# Design review: a nanobody against an SLT-domain protein from Gemmatimonadota

Target, the transglycosylase SLT domain-containing protein from a Gemmatimonadota bacterium: MWNAGRSRAAAALLCVLAPGALEAQSGKSDEAAFLRAVGEHFATPPGEVMVLSRWDLSTAEIPVVLRLATRAGVPPDVVVAQRRRGASWLEIARTYSVHAGDFHVPINGSAGFLAAVYARFEARVASEWRDVSLSDEELVGLVNVRFLSRSLGVPASSVLSELGGGDVVAAYIRLSGRY

Starting nanobody, numbered like the target, sequentially along the chain: QVQLQESGGGLVMTGGSLRLSCAVSGRTLNNYFMAWFRQAPGKEREFVSGMRWDDGITYSADSVKDRFTISRDKTKNTVYLQMNSLKPEDTAVYYCAAYERLPSGGRSLLLFKTYWGQGTQVTVSS

The two are predicted to dock like this:
């Protein structure tokens, strides 16, 4: 436990960040970059995004919290409280009159790991999309596809191809690094 | 500067009712989200019910939505929680929270400053 969470008394021990040598350091730096992009996209101060990142939520779920909070005009704390009580993301969304169709992202090309989701949308006219079922993973995926596409200015299909493994931080880094 | 004063807590029998009040002083509540949270001993604080002050739209946790109703009186700057059909599981300290929505320059508005009351005890006996 190398004082990573301790006060400045240990700062001198880390004065030489092993540049690129520690994968754990790189992973935390990458996560911070992802969360910074989240904060910028949702106009949320870095301190507030960091508070959200400390809850029992995956990094990929933070854009979901902020999307719902923004859509409903409610504090992110309220959304987090519902999630921590075990509600699914779709149940939480419905509390705020946000429905499955509101998560649809138009794409040109392959739906990748969301192919089953897009097949369910395509089986219906758009007015019926509110009745489409989404698992937590599917909803989180759709939110992050839209977020990354808009934040980086890249096609949603490119985001889908990078999110195949479900690691949003890695996808963000790869997509931002192409340019 | 913004101060929240809860009242109306107490001891009540199972099946009974209580009405909590949260009077807010120091500001008008335009652009606020008002909420009730509760915390039972040894448990995390949980959201109970909330309201967007300006338009009165409400949200409630599933566990209470059929029994608890949040309301407001704009002339008194006061939020209420009507609690009906009380159960022992509702025993907790109830907190009023005020979330002041801050300007964000025309983007998504997720900027809030939060104020908490001191809490009022509700005890539901068998």
């Amino acid at each position: 436990m190398w004082n990573a969470g301790r006060s400045r008394a240990a700062a001198a021990l880390l004065c030489v960040l092993a540049p690129g040598a520690l994968e754990a350091q790189s992973g935390k730096s990458d996560e911070a970059a992802f969360l910074r992009a989240v904060g910028e996209h949702f106009a949320t101060p870095p301190g507030e995004v960091m508070v959200l990142s400390r809850w029992d939520l995956s990094t990929a779920e933070i854009p979901v919290v902020l999307r719902l909070a923004t859509r409903a005009g409610v504090p992110p704390d309220v959304v987090v409280a519902q999630r921590r009580r075990g509600a699914s993301w779709l149940e939480i969304a419905r509390t705020y009159s946000v429905h499955a169709g509101d998560f649809h992202v138009p794409i040109n090309g392959s739906a990748g790991f969301l192919a089953a989701v897009y097949a369910r949308f395509e089986a219906r006219v758009a007015s019926e999309w509110r009745d489409v079922s989404l698992s937590d993973e599917e909803l989180v995926g759709l939110v992050n596809v839209r977020f990354l596409s808009r934040s980086l200015g890249v096609p949603a299909s490119s985001v889908l191809s990078e999110l195949g493994g479900g690691d949003v931080v890695a996808a963000y880094i790869r997509l931002s690094g192409r340019y | 500067q913004v101060q929240l004063q809860e009242s109306g807590g107490g001891l009540v029998m199972t099946g009974g009712s209580l009405r909590l009040s949260c009077a807010v002083s120091g500001r008008t509540l335009n652009n606020y989200f008002m909420a009730w949270f509760r915390q039972a001993p040894g448990k995390e604080r949980e959201f109970v019910s909330g309201m967007r002050w300006d338009d009165g739209i409400t949200y409630s946790a599933d566990s209470v939505k059929d029994r608890f109703t949040i309301s407001r009186d704009k002339t008194k700057n006061t939020v209420y929680l009507q609690m009906n059909s009380l159960k022992p599981e509702d025993t907790a300290v109830y907190y009023c929270a005020a979330y002041e929505r801050l300007p964000s320059g025309g983007r998504s508005l997720l900027l809030f400053k939060t104020y908490w009351g001191q809490g009022t005890q509700v005890t539901v006996s068998s």

All structures and outcomes here are computed, not measured, including every verdict on whether a mutation strengthens, weakens or maintains binding.

1. The first variant combined Phe33Leu in CDR1 with Ser108Ala in CDR3. In the parent, here the starting nanobody, Phe33 lay against the target's Val74, Pro75 and Val78, while Ser108 made only marginal contact with the target's Ala43. The pair is predicted to be very harmful, so the parent stayed as it was. The model no longer settled on a reliable placement, so the new contacts cannot be read. Losing the aromatic ring at 33 may have mattered, but this variant cannot separate the two mutations.

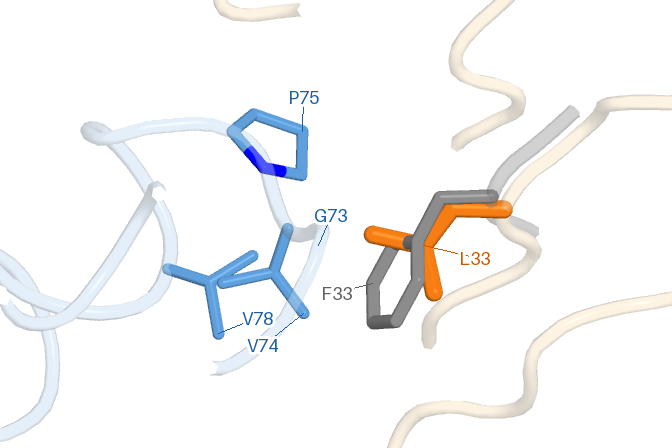
Phe33Leu, with the old side chain in gray, the new one in orange and the target's Gly73, Val74, Pro75 and Val78 in blue. Here and below, any dashes link polar atoms that lie close in one sampled model; the description keeps to bonds found in a majority of the models.

2. Next came Tyr59Ile in CDR2 together with Leu110Ser in CDR3. Tyr59 hydrogen-bonded through its side chain to the backbone of the target's Ala72 and rested against Val74, Thr95 and Tyr96. Leu110 sat among the target's Leu66, Ala69, Thr70 and Pro76. Together the mutations are predicted to be very harmful, and neither was kept. Again no trustworthy pose emerged. Isoleucine cannot make the tyrosine's hydrogen bond, and serine is a poor match for a greasy pocket; either loss, or both, could be responsible.

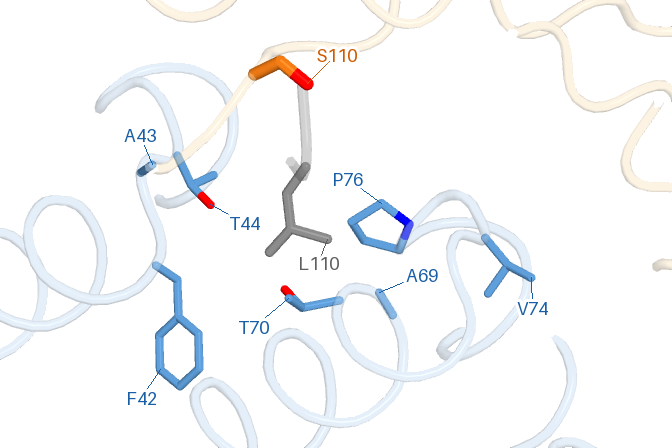
Leu110Ser, shown on the earlier design's pose near the target's Ala69, Thr70 and Pro76.

3. Phe112His changed a single CDR3 residue. The parent's Phe112 covered the target's Val74, Pro75 and Pro76. A large loss of binding is predicted: the mutation is very harmful, and the parent kept its phenylalanine. The binding pose became unreliable, leaving no new contacts to interpret. Histidine is also a ring, but a more polar one, which probably suits this nonpolar patch less well.

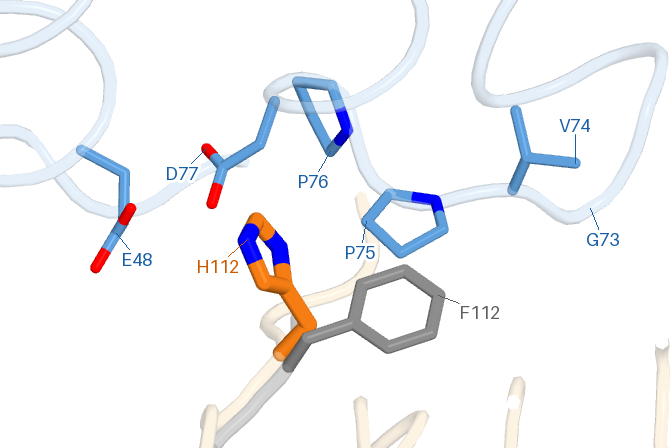
Phe112His, shown on the earlier design's pose beside the target's Val74, Pro75 and Pro76.

4. Two CDR3 mutations were then joined, Ser108Glu and Phe112Leu. As before, Ser108 only grazed the target's Ala43, and Phe112 covered Val74, Pro75 and Pro76. The combination is predicted to be harmful, though less severely than the variants before it, and the parent was retained. Glu108 formed salt bridges with the target's Arg67, Arg146 and Arg150, but the whole pose shifted. Leu112 kept only slight contact with Val74 and Pro75. In the framework, Glu46 lost its salt bridge to the target's Arg85, and Glu44 exchanged Arg84 for Arg54. The new charge pairs probably did not repay what the shift cost, though the share of each mutation is unknown.

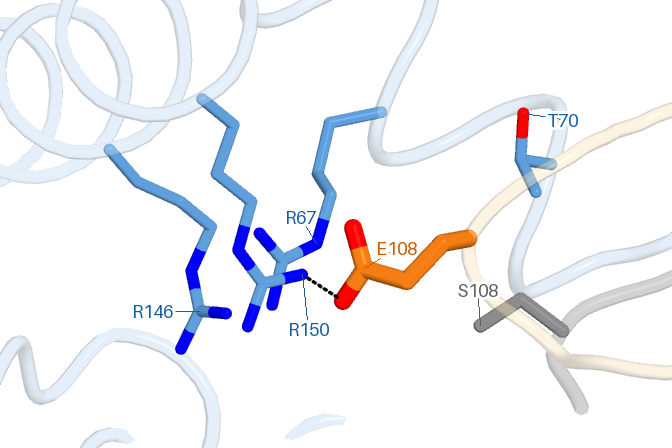
Ser108Glu in the new pose, with the target's Arg67, Thr70, Arg146 and Arg150.

5. Arg52Leu altered CDR2, where the arginine side chain hydrogen-bonded to the backbone of the target's Ala72. This mutation is predicted to be very harmful, and Arg52 remained in the parent. The variant had no dependable pose. Leucine has no polar group with which to replace that hydrogen bond, which is the likeliest reason.

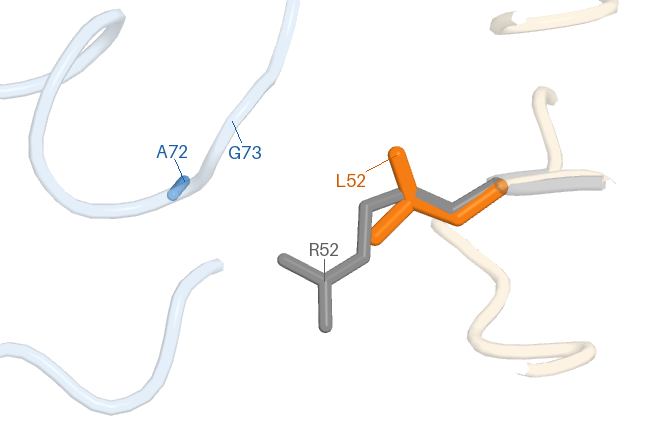
Arg52Leu, shown on the earlier design's pose next to the target's Ala72 and Gly73.

6. Phe33Leu returned, now paired with Leu111Phe in CDR3. Phe33 still met the target's Val74, Pro75 and Val78, and Leu111 rested on Pro45. For this pair too the prediction is very harmful, and the parent did not change. The modelled placement was uncertain, so contacts offer no explanation. The result would fit a need for the aromatic ring at 33, but the bulkier residue at 111 could also have contributed.

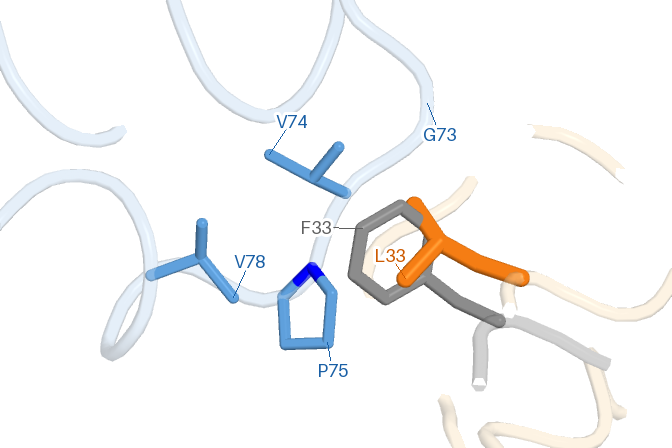
Phe33Leu, with the target's Gly73, Val74, Pro75 and Val78.

7. Phe33Val was combined with Ser104Arg in CDR3. Phe33 had its usual three partners on the target, whereas Ser104 had no lasting contact there. The variant is predicted to be very harmful, and both mutations were dropped. Val33 reached only the target's Pro75, and Arg104 found no stable partner. The binder's Asp62 also came near the target's Glu91, a like charge. Valine's smaller, ringless side chain probably covers too little of the surface, although the arginine was not tested apart from it.

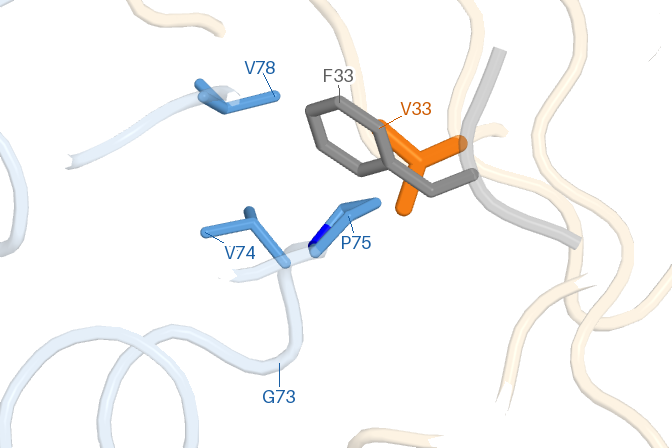
Phe33Val, with the target's Gly73, Val74, Pro75 and Val78.

8. Ser108Thr added one methyl group in CDR3, at the residue that brushed the target's Ala43. It is predicted to be helpful, and Thr108 was carried into the new parent. The threonine itself touched Ala43 no more than the serine had. The gains lay beside it: Leu109 met the target's Pro45, Leu111 reached Glu48, and the backbones of Leu110 and Ala43 hydrogen-bonded. The mutation may therefore act indirectly, by favoring a better placement of the loop.

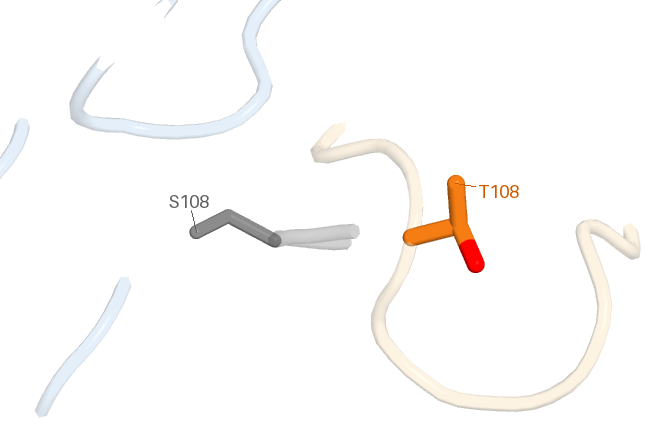
Ser108Thr in the new pose, where no target residue lies close enough to be drawn.

9. Arg107Leu targeted the neighboring CDR3 residue, whose arginine made slight contact with the target's Ala43. In this parent the mutation is predicted to be very harmful, so Arg107 stayed. Leu107 had no lasting contact with the target. Leu110 lost its backbone hydrogen bond to Ala43, and Leu111 lost its contact with Glu48. Those losses in the adjoining loop are a more plausible cause than the arginine's own weak contact.

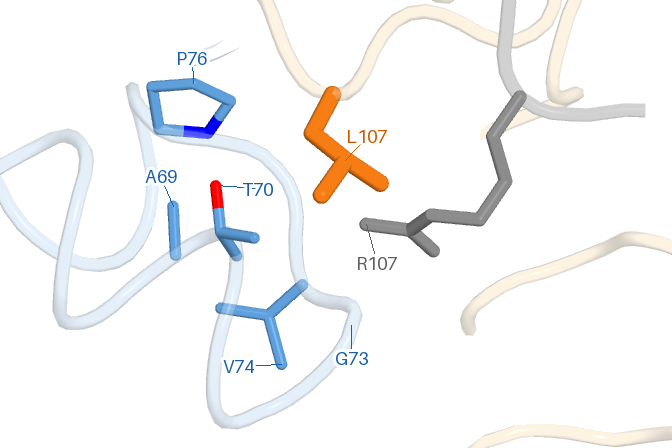
Arg107Leu in the new pose, with the target's Ala69, Thr70, Gly73, Val74 and Pro76.

10. Arg52Lys in CDR2 was tried with Phe112Trp in CDR3. Arg52 hydrogen-bonded to the backbone of the target's Ala72 and lay against Gly73; Phe112 covered Val74, Pro75 and Pro76. The pair is predicted to be helpful, and both mutations joined Thr108 in the parent. Lys52 preserved both of the arginine's contacts, and Trp112 still covered Val74 and Pro75. Leu110 gained contact with the target's Leu66 but lost its backbone hydrogen bond to Ala43, while Leu109 and Leu111 left Pro45. The contacts alone do not explain the gain, nor do they show which mutation supplied it.

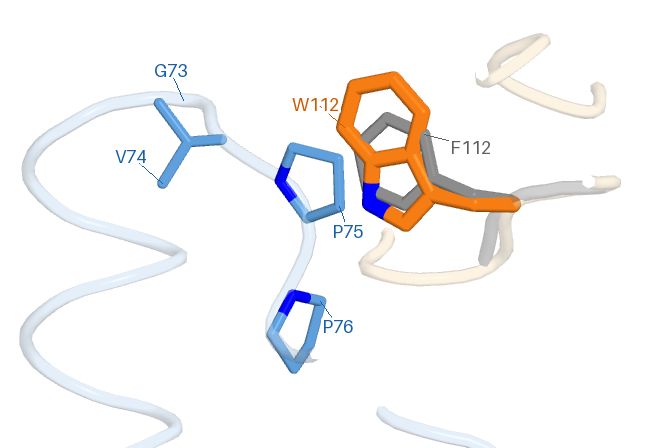
Phe112Trp, with the target's Gly73, Val74, Pro75 and Pro76.

11. Thr114Tyr placed a large aromatic residue near the end of CDR3, where threonine lightly touched the target's Asp77. It is predicted to be harmful, and the parent kept Thr114. Tyr114 settled into no stable contact with the target. Its bulk may simply be hard to accommodate here.

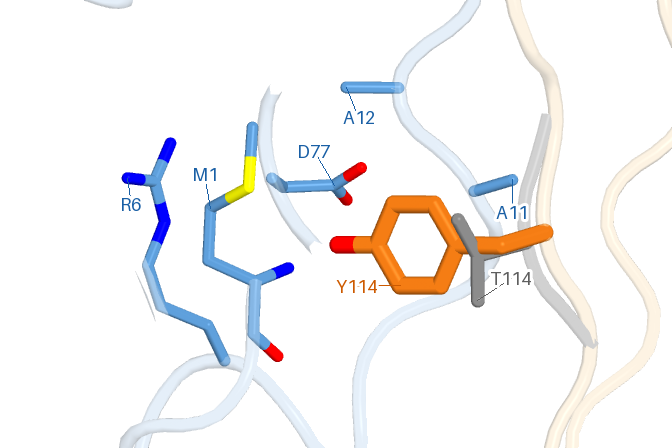
Thr114Tyr in the new pose, with the target's Met1, Arg6, Ala11, Ala12 and Asp77.

12. Arg107Leu was tested again, this time in the parent carrying Lys52, Thr108 and Trp112. Arg107 still made just slight contact with the target's Ala43. Here the mutation is predicted to be harmless, with no clear change in binding, and it was not adopted. Leu107 had no lasting contact. Leu109 and Leu111 gained Pro45, while Leu110 lost Leu66 and Ala69. That looks like an even trade, and this parent no longer had the Leu110 backbone hydrogen bond to lose.

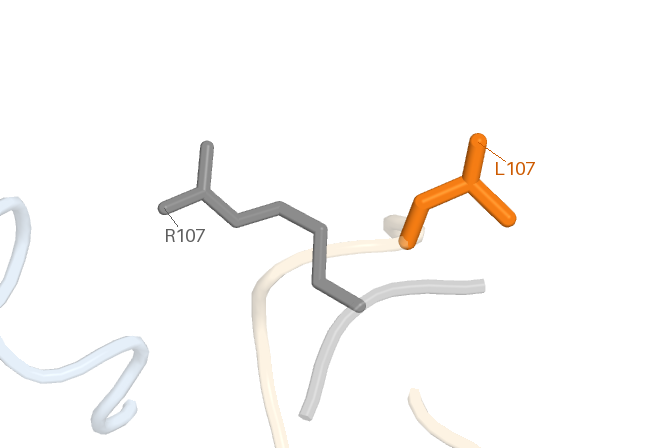
Arg107Leu in the new pose, where no target residue lies close enough to be drawn.

13. Lys52Met kept a long side chain in CDR2 but removed its charge. Lys52 hydrogen-bonded to the backbone of the target's Ala72 and lay against Gly73. The swap is predicted to be very harmful, and Lys52 was retained. Met52 only skimmed Gly73, without the hydrogen bond. Since length was largely preserved, the missing polar, charged end is the likely problem.

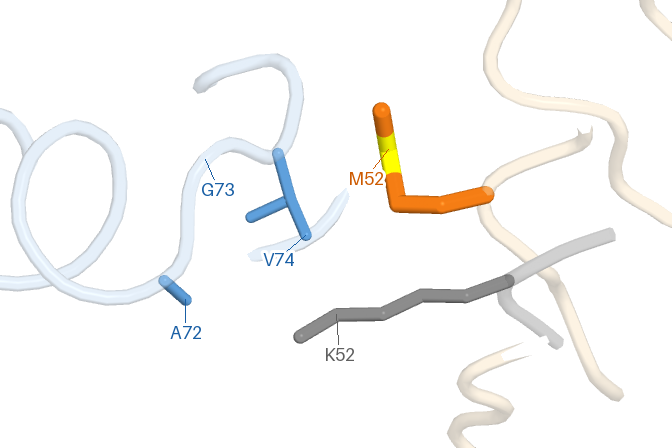
Lys52Met, with the target's Ala72, Gly73 and Val74.

14. Phe33Leu was now made alone. In this parent, Phe33 rested on the target's Val74 and Pro75. Even without a partner, the mutation is predicted to be very harmful, and Phe33 stayed. Leu33 touched the same two residues, while Leu111 lost contact with Glu48. The contact pattern only partly accounts for so large a drop; the missing aromatic ring is a reasonable suspect.

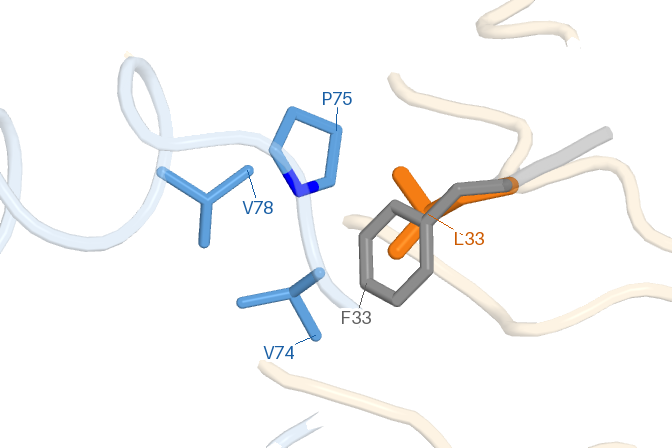
Phe33Leu, with the target's Val74, Pro75 and Val78.

15. Thr114Ser trimmed a methyl group from the CDR3 residue that lightly touched the target's Asp77. It is predicted to be helpful, and Ser114 entered the parent. Serine made no lasting contact of its own, but Tyr99 gained a hydrogen bond to Asp77, and Leu111 met Pro45. A smaller residue at 114 may give its neighbors more freedom to settle.

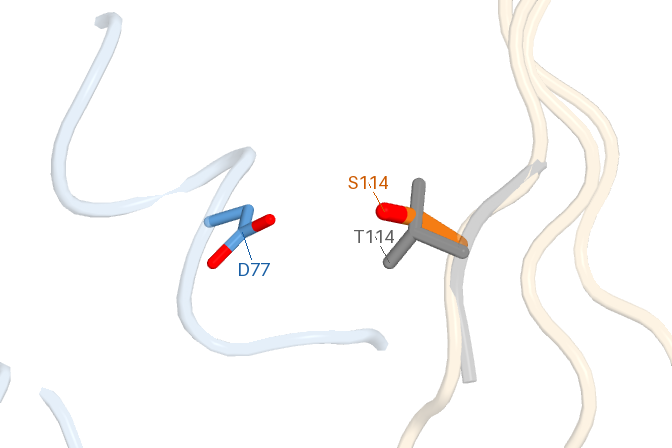
Thr114Ser, with the target's Asp77.

The overall best design carries Arg52Lys, Ser108Thr, Phe112Trp and Thr114Ser, and is predicted to bind far better than the starting nanobody: QVQLQESGGGLVMTGGSLRLSCAVSGRTLNNYFMAWFRQAPGKEREFVSGMKWDDGITYSADSVKDRFTISRDKTKNTVYLQMNSLKPEDTAVYYCAAYERLPSGGRTLLLWKSYWGQGTQVTVSS

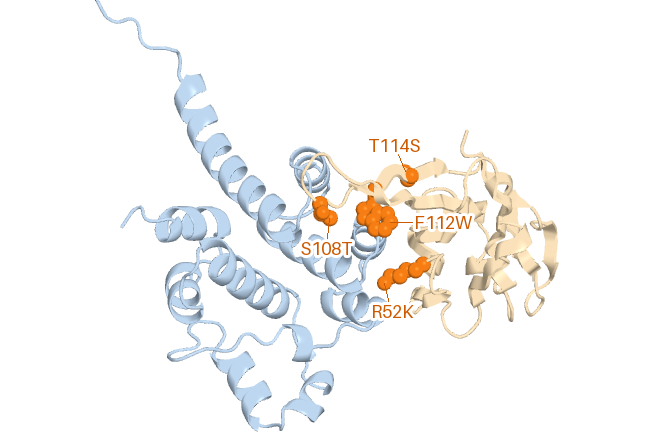
The whole final complex, with the target in pale blue, the binder in pale orange and the side chains that differ from the start as orange spheres.

## What this target wants from a binder

The predictions favor an aromatic anchor on the target's Val74–Pro75 ridge. Position 33 should stay phenylalanine: leucine failed even alone, and valine failed alongside another mutation. Position 112 also favors a large, nonpolar ring. Histidine did poorly there, and tryptophan did well, though only in company with Arg52Lys. Position 52 needs a long, positively charged side chain that can hydrogen-bond to the backbone of Ala72; lysine and arginine both fit, while leucine and methionine do not.

In CDR3, threonine is favored at 108 and a small residue at 114, both apparently through their neighbors. Leucines 109 and 111 meet the nonpolar surface around Ala43 and Pro45, and Tyr99 adds a hydrogen bond to Asp77. Position 107 depends on its surroundings. Tyr59 and Leu110 look useful, but were changed only together. Glu44 and Glu46 pair with the target's Arg84 and Arg85 and, though never mutated, seem worth keeping.

Avoid shrinking the aromatic anchors, removing the charge at 52, adding bulk at 114, or pursuing new salt bridges that may shift the pose. Two like-charge approaches remain untested: the binder's Lys43 near Arg85, and its Asp62 near Glu91.